The target is HPr, a small phosphocarrier protein of the bacterial sugar phosphotransferase system. The site considered here spans a helical surface, adjoining loops and neighboring strands, and the binder is an antibody Fv.

Target sequence: MVTREVTIVNRLGLHARAAAKFVRLASQHAATVRVARGARELDGKSILGLLLLGAASGSTIVIRAEGVDAEHAVESLAALVAEGFGES

Starting design: VH: EVQLVQSGAEVKKPGASVKVSCKASGYSFEDHQMHWVRQAPGQGLEWIGGILPVYGFAFYRRKFQGRVTMTADTSTSTVYMELSSLRSEDTAVYYCARLHQTGVRFDYWGQGTLVTVSS VL: DVQVTQSPSSLSASVGDRVTITCRSSESIYDKYRVNIASWYLHKPGKAPQLLIYETSNLHSGVPDRFSGSGSGTDFTLTISSLQPEDFATYYCQQYHNRELTFGQGTKVEIK

Co-folded model of the target and the binder:
């Protein structure tokens, strides 16, 4: 299992468009992907799950992946989060 | 103002398909998911699925997987829901509903489209 | 599958009454993608549903403050502190289970 803590940096946080980018990238990997914020841990491949995470700008989330490509999945997703989903 | 205007009532035979449209105005169409919820006569609300128009990214309740297709046309700000292999139990009022940009909440709804499936 | 059950299924009340509606889901040990929140919608015949409460207790913009929501775990409550003539309708709770949105069967509130 690969784990990475990342901070939400874009102004709108993990809103509909950002969540969709995350889900599309996560779904390109065979690994299972989970995303946590505090006590909530949800499916990283479900757009509804990500929206329910409630991750605003400045929030810390934890990305967890398991599978043959888990390290690449976590690295790619962490990079997407760190660049603010391509948003200000 | 936000408005969702749906296509008119449809009467179909079992085994046919129906395609319902939902034309949106008054907001940034590409940035909000559009979902579909139906209500059969005498029944409660039933969620079908949703689509995020900017990517054409659709997802469906497992019960409908394989029978439903959702598409979006950003040039006309219109979402479509097509339901195939219709049965009498698919008789319902079909609503489109906009998802708020954050969280999971349906803040605006269309007027509903009655689809009747009868032999 | 997870079922969401509202209680009561229907009720009759007078203007000014306090009305309480509950919403409970069946638990599943295999549903690890559950979120313990509920939203509430109002639905009148011939009209589209309307959002009242989201994420358990947040009042949607423009909804009167006689409506309130509470709950935790699998059990949630909508309260109307003083029923008004315009409040007779069917009320639906909506929860998130197993990567899907699930509505309760509805509670019909009739005014005497």
């Amino acid at each position: 299992m690969v784990t990475r803590e990342v901070t939400i940096v874009n102004r709108l946080g993990l809103h509909a468009r950002a969540a969709a980018k995350f889900v599309r990238l996560a779904s390109q990997h065979a690994a299972t992907v989970r995303v946590a914020r505090g006590a909530r841990e949800l499916d990283g491949k479900s757009i509804l799950g990500l929206l329910l995470l409630g991750a605003a700008s400045g929030s810390t989330i934890v990305i967890r992946a398991e599978g043959v490509d888990a390290e690449h999945a976590v690295e790619s997703l962490a990079a997407l989060v760190a660049e603010g989903f391509g948003e200000s | 103002e936000v408005q969702l205007v749906q296509s008119g009532a449809e009467v179909k035979k079992p085994g046919a398909s129906v395609k319902v449209s939902c034309k949106a105005s008054g907001y940034s169409f590409e940035d909000h998911q559009m979902h579909w919820v139906r209500q059969a006569p005498g029944q409660g609300l039933e969620w079908i699925g949703g689509i995020l128009p900017v990517y054409g990214f659709a997802f469906y309740r497992r019960k409908f997987q394989g029978r439903v297709t959702m598409t979006a046309d950003t040039s006309t700000s219109t979402v479509y829901m097509e339901l195939s292999s219709l049965r009498s139990e698919d008789t319902a009022v079909y609503y489109c509903a906009r998802l708020h940009q954050t969280g999971v909440r349906f803040d605006y709804w269309g007027q509903g489209t009655l689809v009747t499936v009868s032999s | 599958d997870v079922q969401v059950t509202q209680s009561p299924s229907s009720l009759s009340a007078s203007v000014g009454d306090r009305v309480t509606i509950t919403c409970r889901s069946s638990e599943s040990i295999y549903d690890k993608y559950r979120v313990n929140i509920a939203s509430w919608y109002l639905h009148k015949p011939g009209k589209a549903p309307q959002l009242l409460i989201y994420e358990t207790s947040n009042l949607h913009s423009g909804v009167p403050d006689r409506f309130s929501g509470s709950g935790s775990g699998t059990d949630f409550t909508l309260t109307i502190s003083s029923l008004q003539p315009e409040d007779f309708a069917t009320y639906y709770c909506q929860q998130y289970h197993n990567r899907e949105l699930t509505f309760g069967q509805g509670t019909k509130v009739e005014i005497k």

Binder residues carry the prefix H: (heavy chain) or L: (light chain), target residues carry none, and numbering is sequential along each chain. All structures and binding effects are computed rather than measured, and may be mistaken.

In the starting model, H:Asp31 forms a salt bridge with Arg17, while H:Tyr55, H:Phe57 and H:Phe59 of CDR-H2 lie against the helices. Both chains surround Leu48 and Leu52, and CDR-L1 reaches the strand residues Leu42 and Asp43.

## Design 1

The H:E30D + H:F57I + H:V104L combination is predicted to compromise affinity severely. H:Asp30 gains a salt bridge with Arg17 and H:Leu104 still meets Leu52, but H:Ile57 exchanges Val23 for Arg24, and the framework residue H:Trp47 loses Leu48. Poorer hydrophobic packing may outweigh the new charge pair.

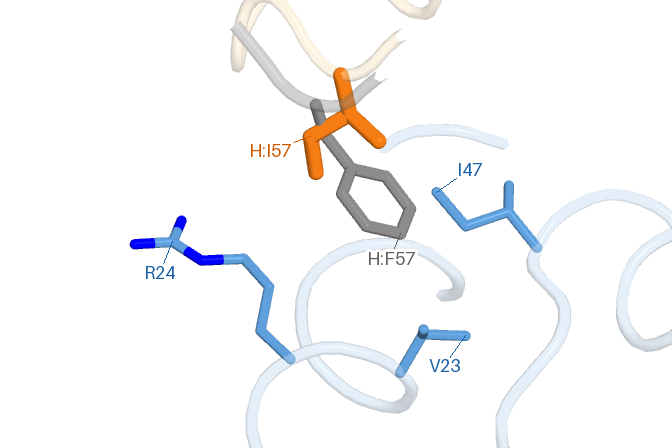
H:F57I near Val23, Arg24 and Ile47, with the old side chain gray, the new one orange and target residues blue. Throughout, dashed lines are the polar contacts of just the one model drawn; only those that persist from model to model count as bonds in the text.

## Design 2

The modeled complex suggests that H:F57L + L:Y33G leaves binding about the same as in the starting design, which is retained. H:Leu57 only grazes Ala20 and Ile47, and glycine gives up the packing of L:Tyr33 on Leu42 and Asp43. The contacts do not explain why removing both rings costs so little.

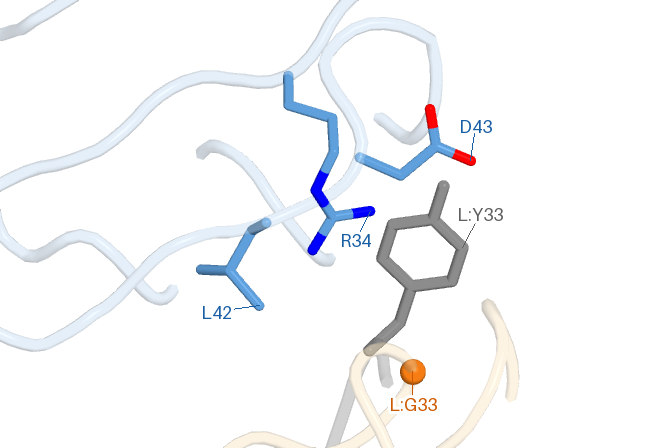
L:Y33G beside Arg34, Leu42 and Asp43.

## Design 3

H:E30Y + H:Y55I counts as a large loss for predicted binding. Beforehand, H:Glu30 brushes Arg17 and H:Tyr55 lies across Arg17, Ala20, Lys21 and Arg24. Isoleucine may cover this helix poorly, but the edited complex cannot be placed reliably, so its contacts are unknown.

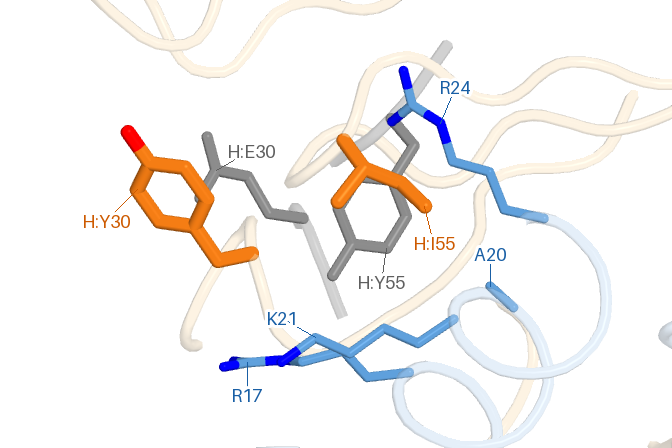
H:Y55I and H:E30Y with Arg17, Ala20, Lys21 and Arg24.

## Design 4

The H:H35G + L:R34K pair is predicted to boost affinity, and it becomes the best design so far. Glycine removes a marginal contact with Leu48. In CDR-L1, where arginine only skimmed Leu42, L:Lys34 packs on Glu41 and forms a backbone-to-backbone hydrogen bond with it. Elsewhere, H:Phe57 gains Ala20 and H:Tyr55 loses Arg24. Closer seating of the loop against the strand is a plausible cause, although neither edit is tested alone.

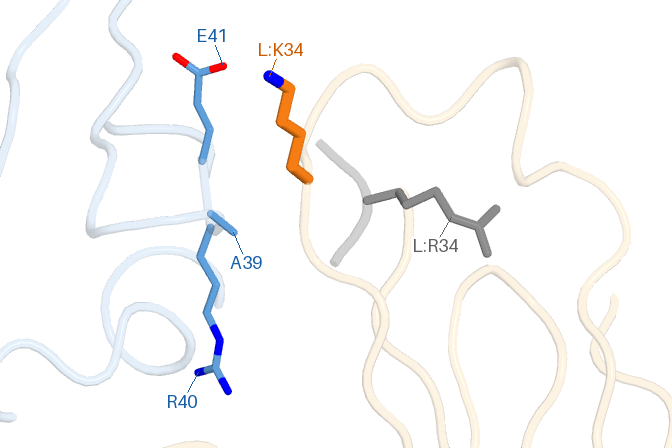
L:R34K near Ala39, Arg40 and Glu41, with the old binder laid onto the new pose.

## Design 5

Modeling suggests that H:D31Y + L:Y33M + L:I37V loosens binding relative to design 4. H:Tyr31 packs on Arg17 but cannot replace the aspartate's salt bridge. L:Met33 leaves Leu42 and Asp43 for a faint contact with Glu41, and the shorter L:Val37 scarcely reaches Leu52. Lost charge pairing and thinner packing could both contribute.

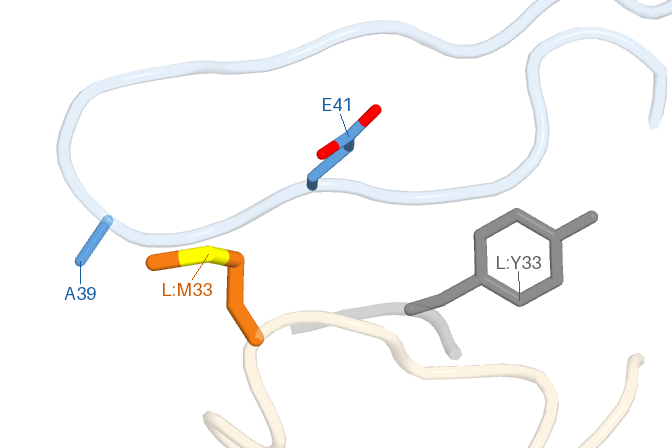
L:Y33M near Ala39 and Glu41, with the old binder superposed on the new pose.

## Design 6

H:E30M + L:K34I is a predicted setback for binding. Position H:30 remains at the fringe of Arg17, whereas L:Ile34 loses the hydrogen bond and packing with Glu41, and its neighbor L:Tyr33 releases Leu42 and Asp43. Since isoleucine has the same backbone groups as lysine, its branched side chain may act by shifting the loop.

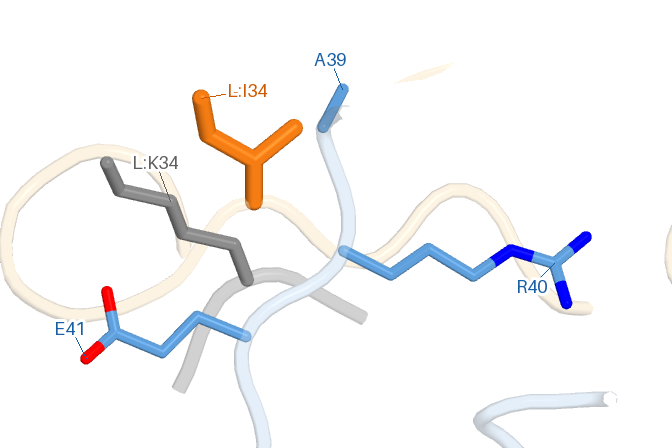
L:K34I beside Ala39, Arg40 and Glu41.

## Design 7

The H:Y55H + H:G103F + L:V35I combination is expected to reduce affinity. H:His55 gives up Arg17 while gaining packing and a hydrogen bond at Arg24. H:Phe103 adds bulk without engaging Leu51 more closely, and L:Ile35 extends from Leu42 to Arg40 and Leu52. The gains may not repay the loss of Arg17 and of the contact between H:Phe57 and Ala20.

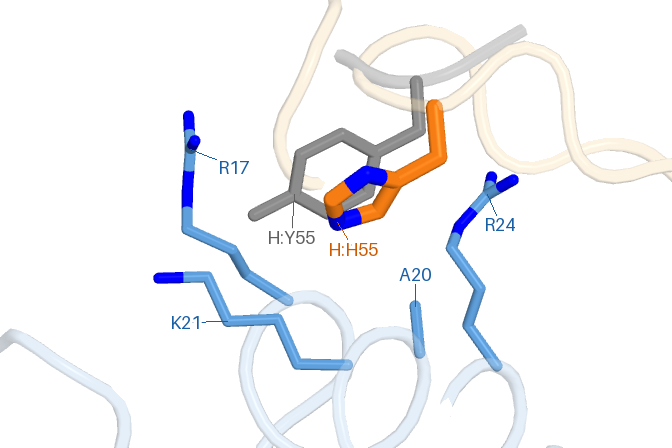
H:Y55H with Arg17, Ala20, Lys21 and Arg24.

## Design 8

The modeled complex indicates that L:V35I + L:Y96Q weakens binding. L:Ile35 again reaches Leu52, but in CDR-L3, L:Gln96 lacks the tyrosine's hydrogen bond to Ser46 and its packing on Gly49, keeping Leu48 and Leu52. The salt bridge from L:Glu55 to Arg40 also disappears, while H:Glu30 gains one with Arg17. Tyrosine may suit this spot because it offers a ring to the leucines and a hydroxyl to the serine.

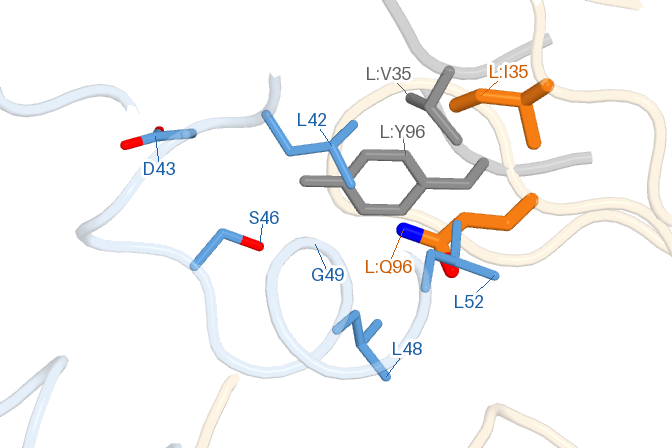
L:Y96Q and L:V35I with Leu42, Ser46, Leu48, Gly49 and Leu52.

## Design 9

L:Y33M + L:E55W rates as a loss for predicted binding. L:Met33 keeps Leu42 but not Asp43, and in CDR-L2, L:Trp55 trades the Arg40 salt bridge for packing on Gly54. H:Phe57 also loses Ala20, and H:Phe59 loses Ile47. As in design 5, an aromatic ring may be a poor substitute for a charge pair, though both designs also contain L:Y33M.

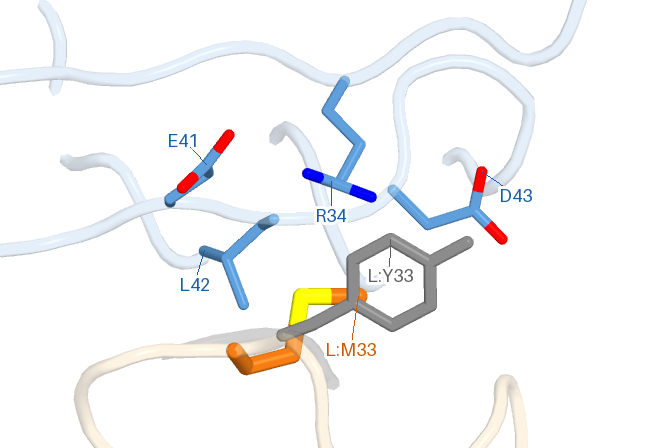
L:Y33M beside Arg34, Glu41, Leu42 and Asp43.

## Design 10

The H:D31P + H:F59W + L:V35Y combination is predicted to lower affinity sharply. Proline removes the salt bridge to Arg17, and H:Tyr55 shifts from that residue to Arg24. H:Trp59 holds Ile47 but loses Leu48. L:Tyr35 adds Arg40 and Leu52 to its Leu42 contact, apparently without making up for the losses on the helices.

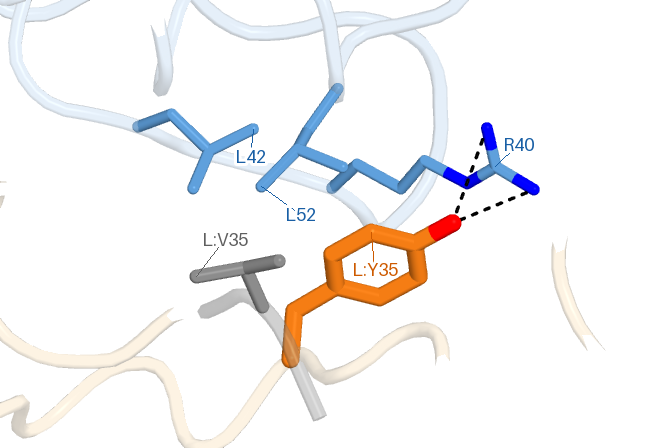
L:V35Y with Arg40, Leu42 and Leu52.

## Design 11

The modeled complex suggests that H:Q33L + H:Y55F + L:Y33F tightens binding relative to design 4, making this the best design so far. H:Leu33 packs on Ile47, which glutamine only brushed. H:Phe55 retains the tyrosine's contacts and adds Arg24, and L:Phe33 likewise adds the target's Arg34. In CDR-H3, H:Thr102 loses His15, and H:Gln101 still bonds to the Ala16 backbone but no longer through its own. Better nonpolar packing is a likely explanation, though no single edit can be credited.

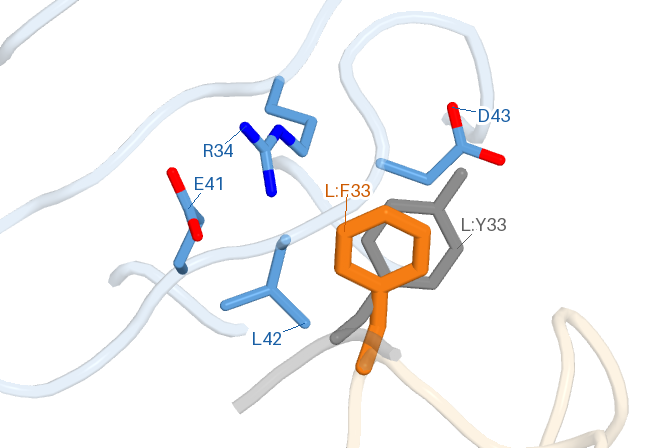
L:Y33F beside Arg34, Glu41, Leu42 and Asp43.

## Design 12

H:Q101E + H:T102R is best called neutral for predicted binding, and design 11 stands. H:Glu101 loses the hydrogen bond to Ala16, and neither residue at H:102 holds a stable contact. This part of CDR-H3 seems to contribute little.

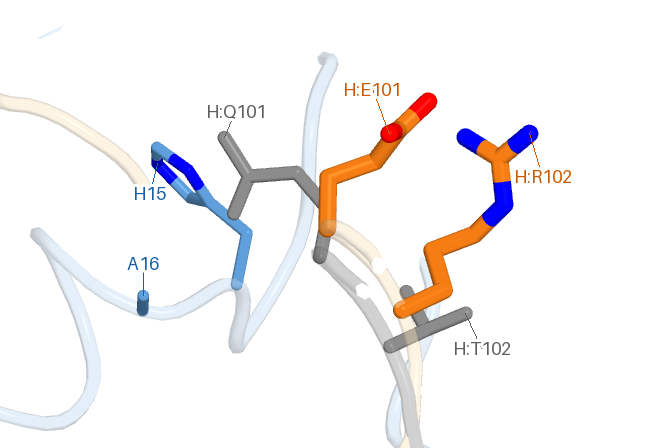
H:Q101E and H:T102R near His15 and Ala16.

## Design 13

The H:H100N + H:T102R + L:Y30G combination is predicted to spare affinity, and is not carried forward. Positions H:100 and L:30 make no lasting target contact before or after. H:Arg102 now hydrogen-bonds to the Leu12 backbone and packs on Ala56, but such peripheral contacts may only just repay the cost of ordering a flexible side chain.

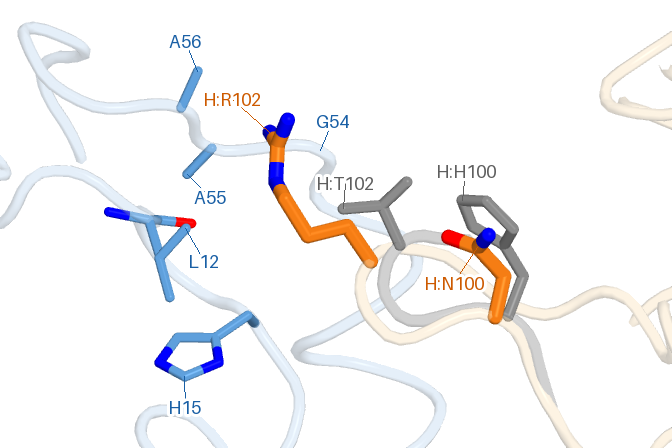
H:T102R and H:H100N with Leu12, His15, Gly54, Ala55 and Ala56.

## Design 14

Modeling suggests that H:Q101E + L:F33Y + L:N98S does not appreciably change binding, so design 11 is kept. H:Glu101 again loses the Ala16 bond, L:98 stays off the target, and L:Tyr96 gains a hydrogen bond to the Gly49 backbone. L:Tyr33 meets the same residues as phenylalanine, which implies that the hydroxyl matters little there.

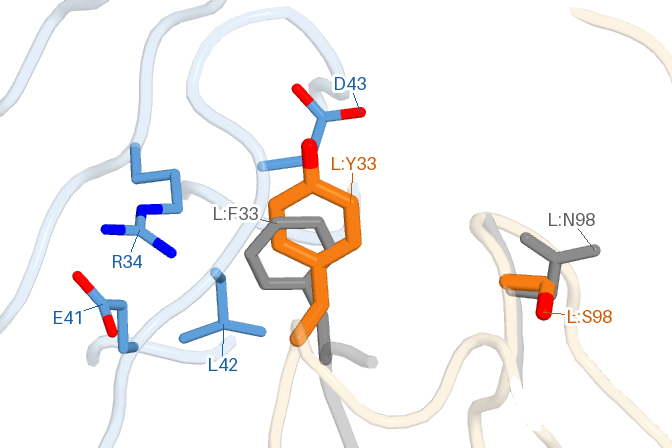
L:F33Y and L:N98S with Arg34, Glu41, Leu42 and Asp43.

## Design 15

H:F55S + L:F33S + L:Y96D amounts to a loss for predicted binding. H:Ser55 replaces broad helix packing with a backbone hydrogen bond to Arg24, L:Ser33 merely skims Ala39, and L:Asp96 keeps Leu52 but loses Ser46 and Leu48. New backbone hydrogen bonds from H:Gln101 to Ala16 and from L:Asn98 to Ser46 appear not to compensate for the missing rings.

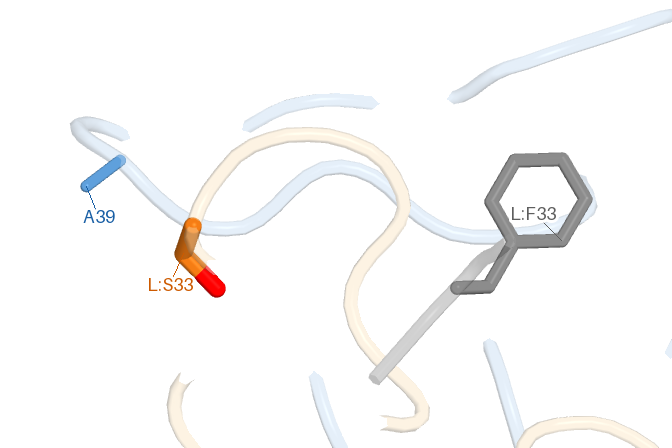
L:F33S near Ala39, with the old binder laid onto the new pose.

## The resulting interface

The best design overall is design 11, which carries H:Q33L + H:H35G + H:Y55F + L:Y33F + L:R34K. It is predicted to bind far better than the starting design, and its interface is modeled with confidence.

Final design: VH: EVQLVQSGAEVKKPGASVKVSCKASGYSFEDHLMGWVRQAPGQGLEWIGGILPVFGFAFYRRKFQGRVTMTADTSTSTVYMELSSLRSEDTAVYYCARLHQTGVRFDYWGQGTLVTVSS VL: DVQVTQSPSSLSASVGDRVTITCRSSESIYDKFKVNIASWYLHKPGKAPQLLIYETSNLHSGVPDRFSGSGSGTDFTLTISSLQPEDFATYYCQQYHNRELTFGQGTKVEIK

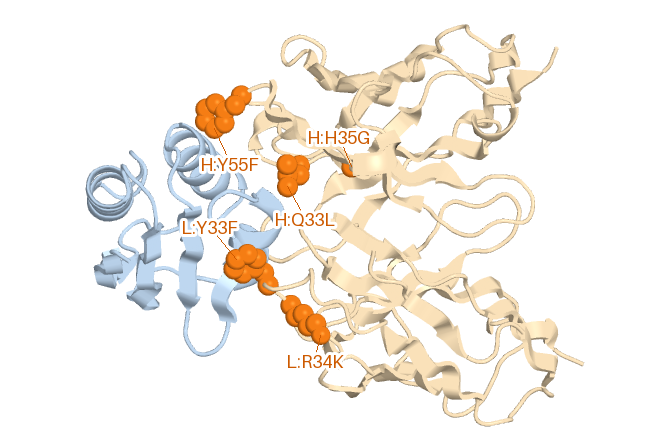
The whole final complex, with the target pale blue, the binder pale orange and side chains that differ from the start as orange spheres.

The predictions favor a binder that encloses Ile47, Leu48, Leu51 and Leu52 with hydrophobic side chains: aliphatic ones at H:33, H:104 and L:101, and aromatic ones at H:47, H:57 and H:59. Tyrosine at L:96 joins this cluster and bonds to Ser46. Along the helix from Arg17 to Arg24, they favor phenylalanine or tyrosine at H:55, with aspartate at H:31 paired to Arg17. At the strands, the preferred arrangement has lysine at L:34, glutamate at L:55 and arginine at L:99, the last pairing with Asp43. Either phenylalanine or tyrosine serves at L:33, although one design tolerates glycine.

Because every design combines edits, these preferences are inferences. The predictions argue against trading salt bridges for bulk, replacing the rings at H:55 and L:96 with smaller or more polar side chains, and placing isoleucine at L:34. Enlarging L:35 adds contacts but appears only in poorer designs, while the edits at H:100 to H:102 leave predicted binding about the same.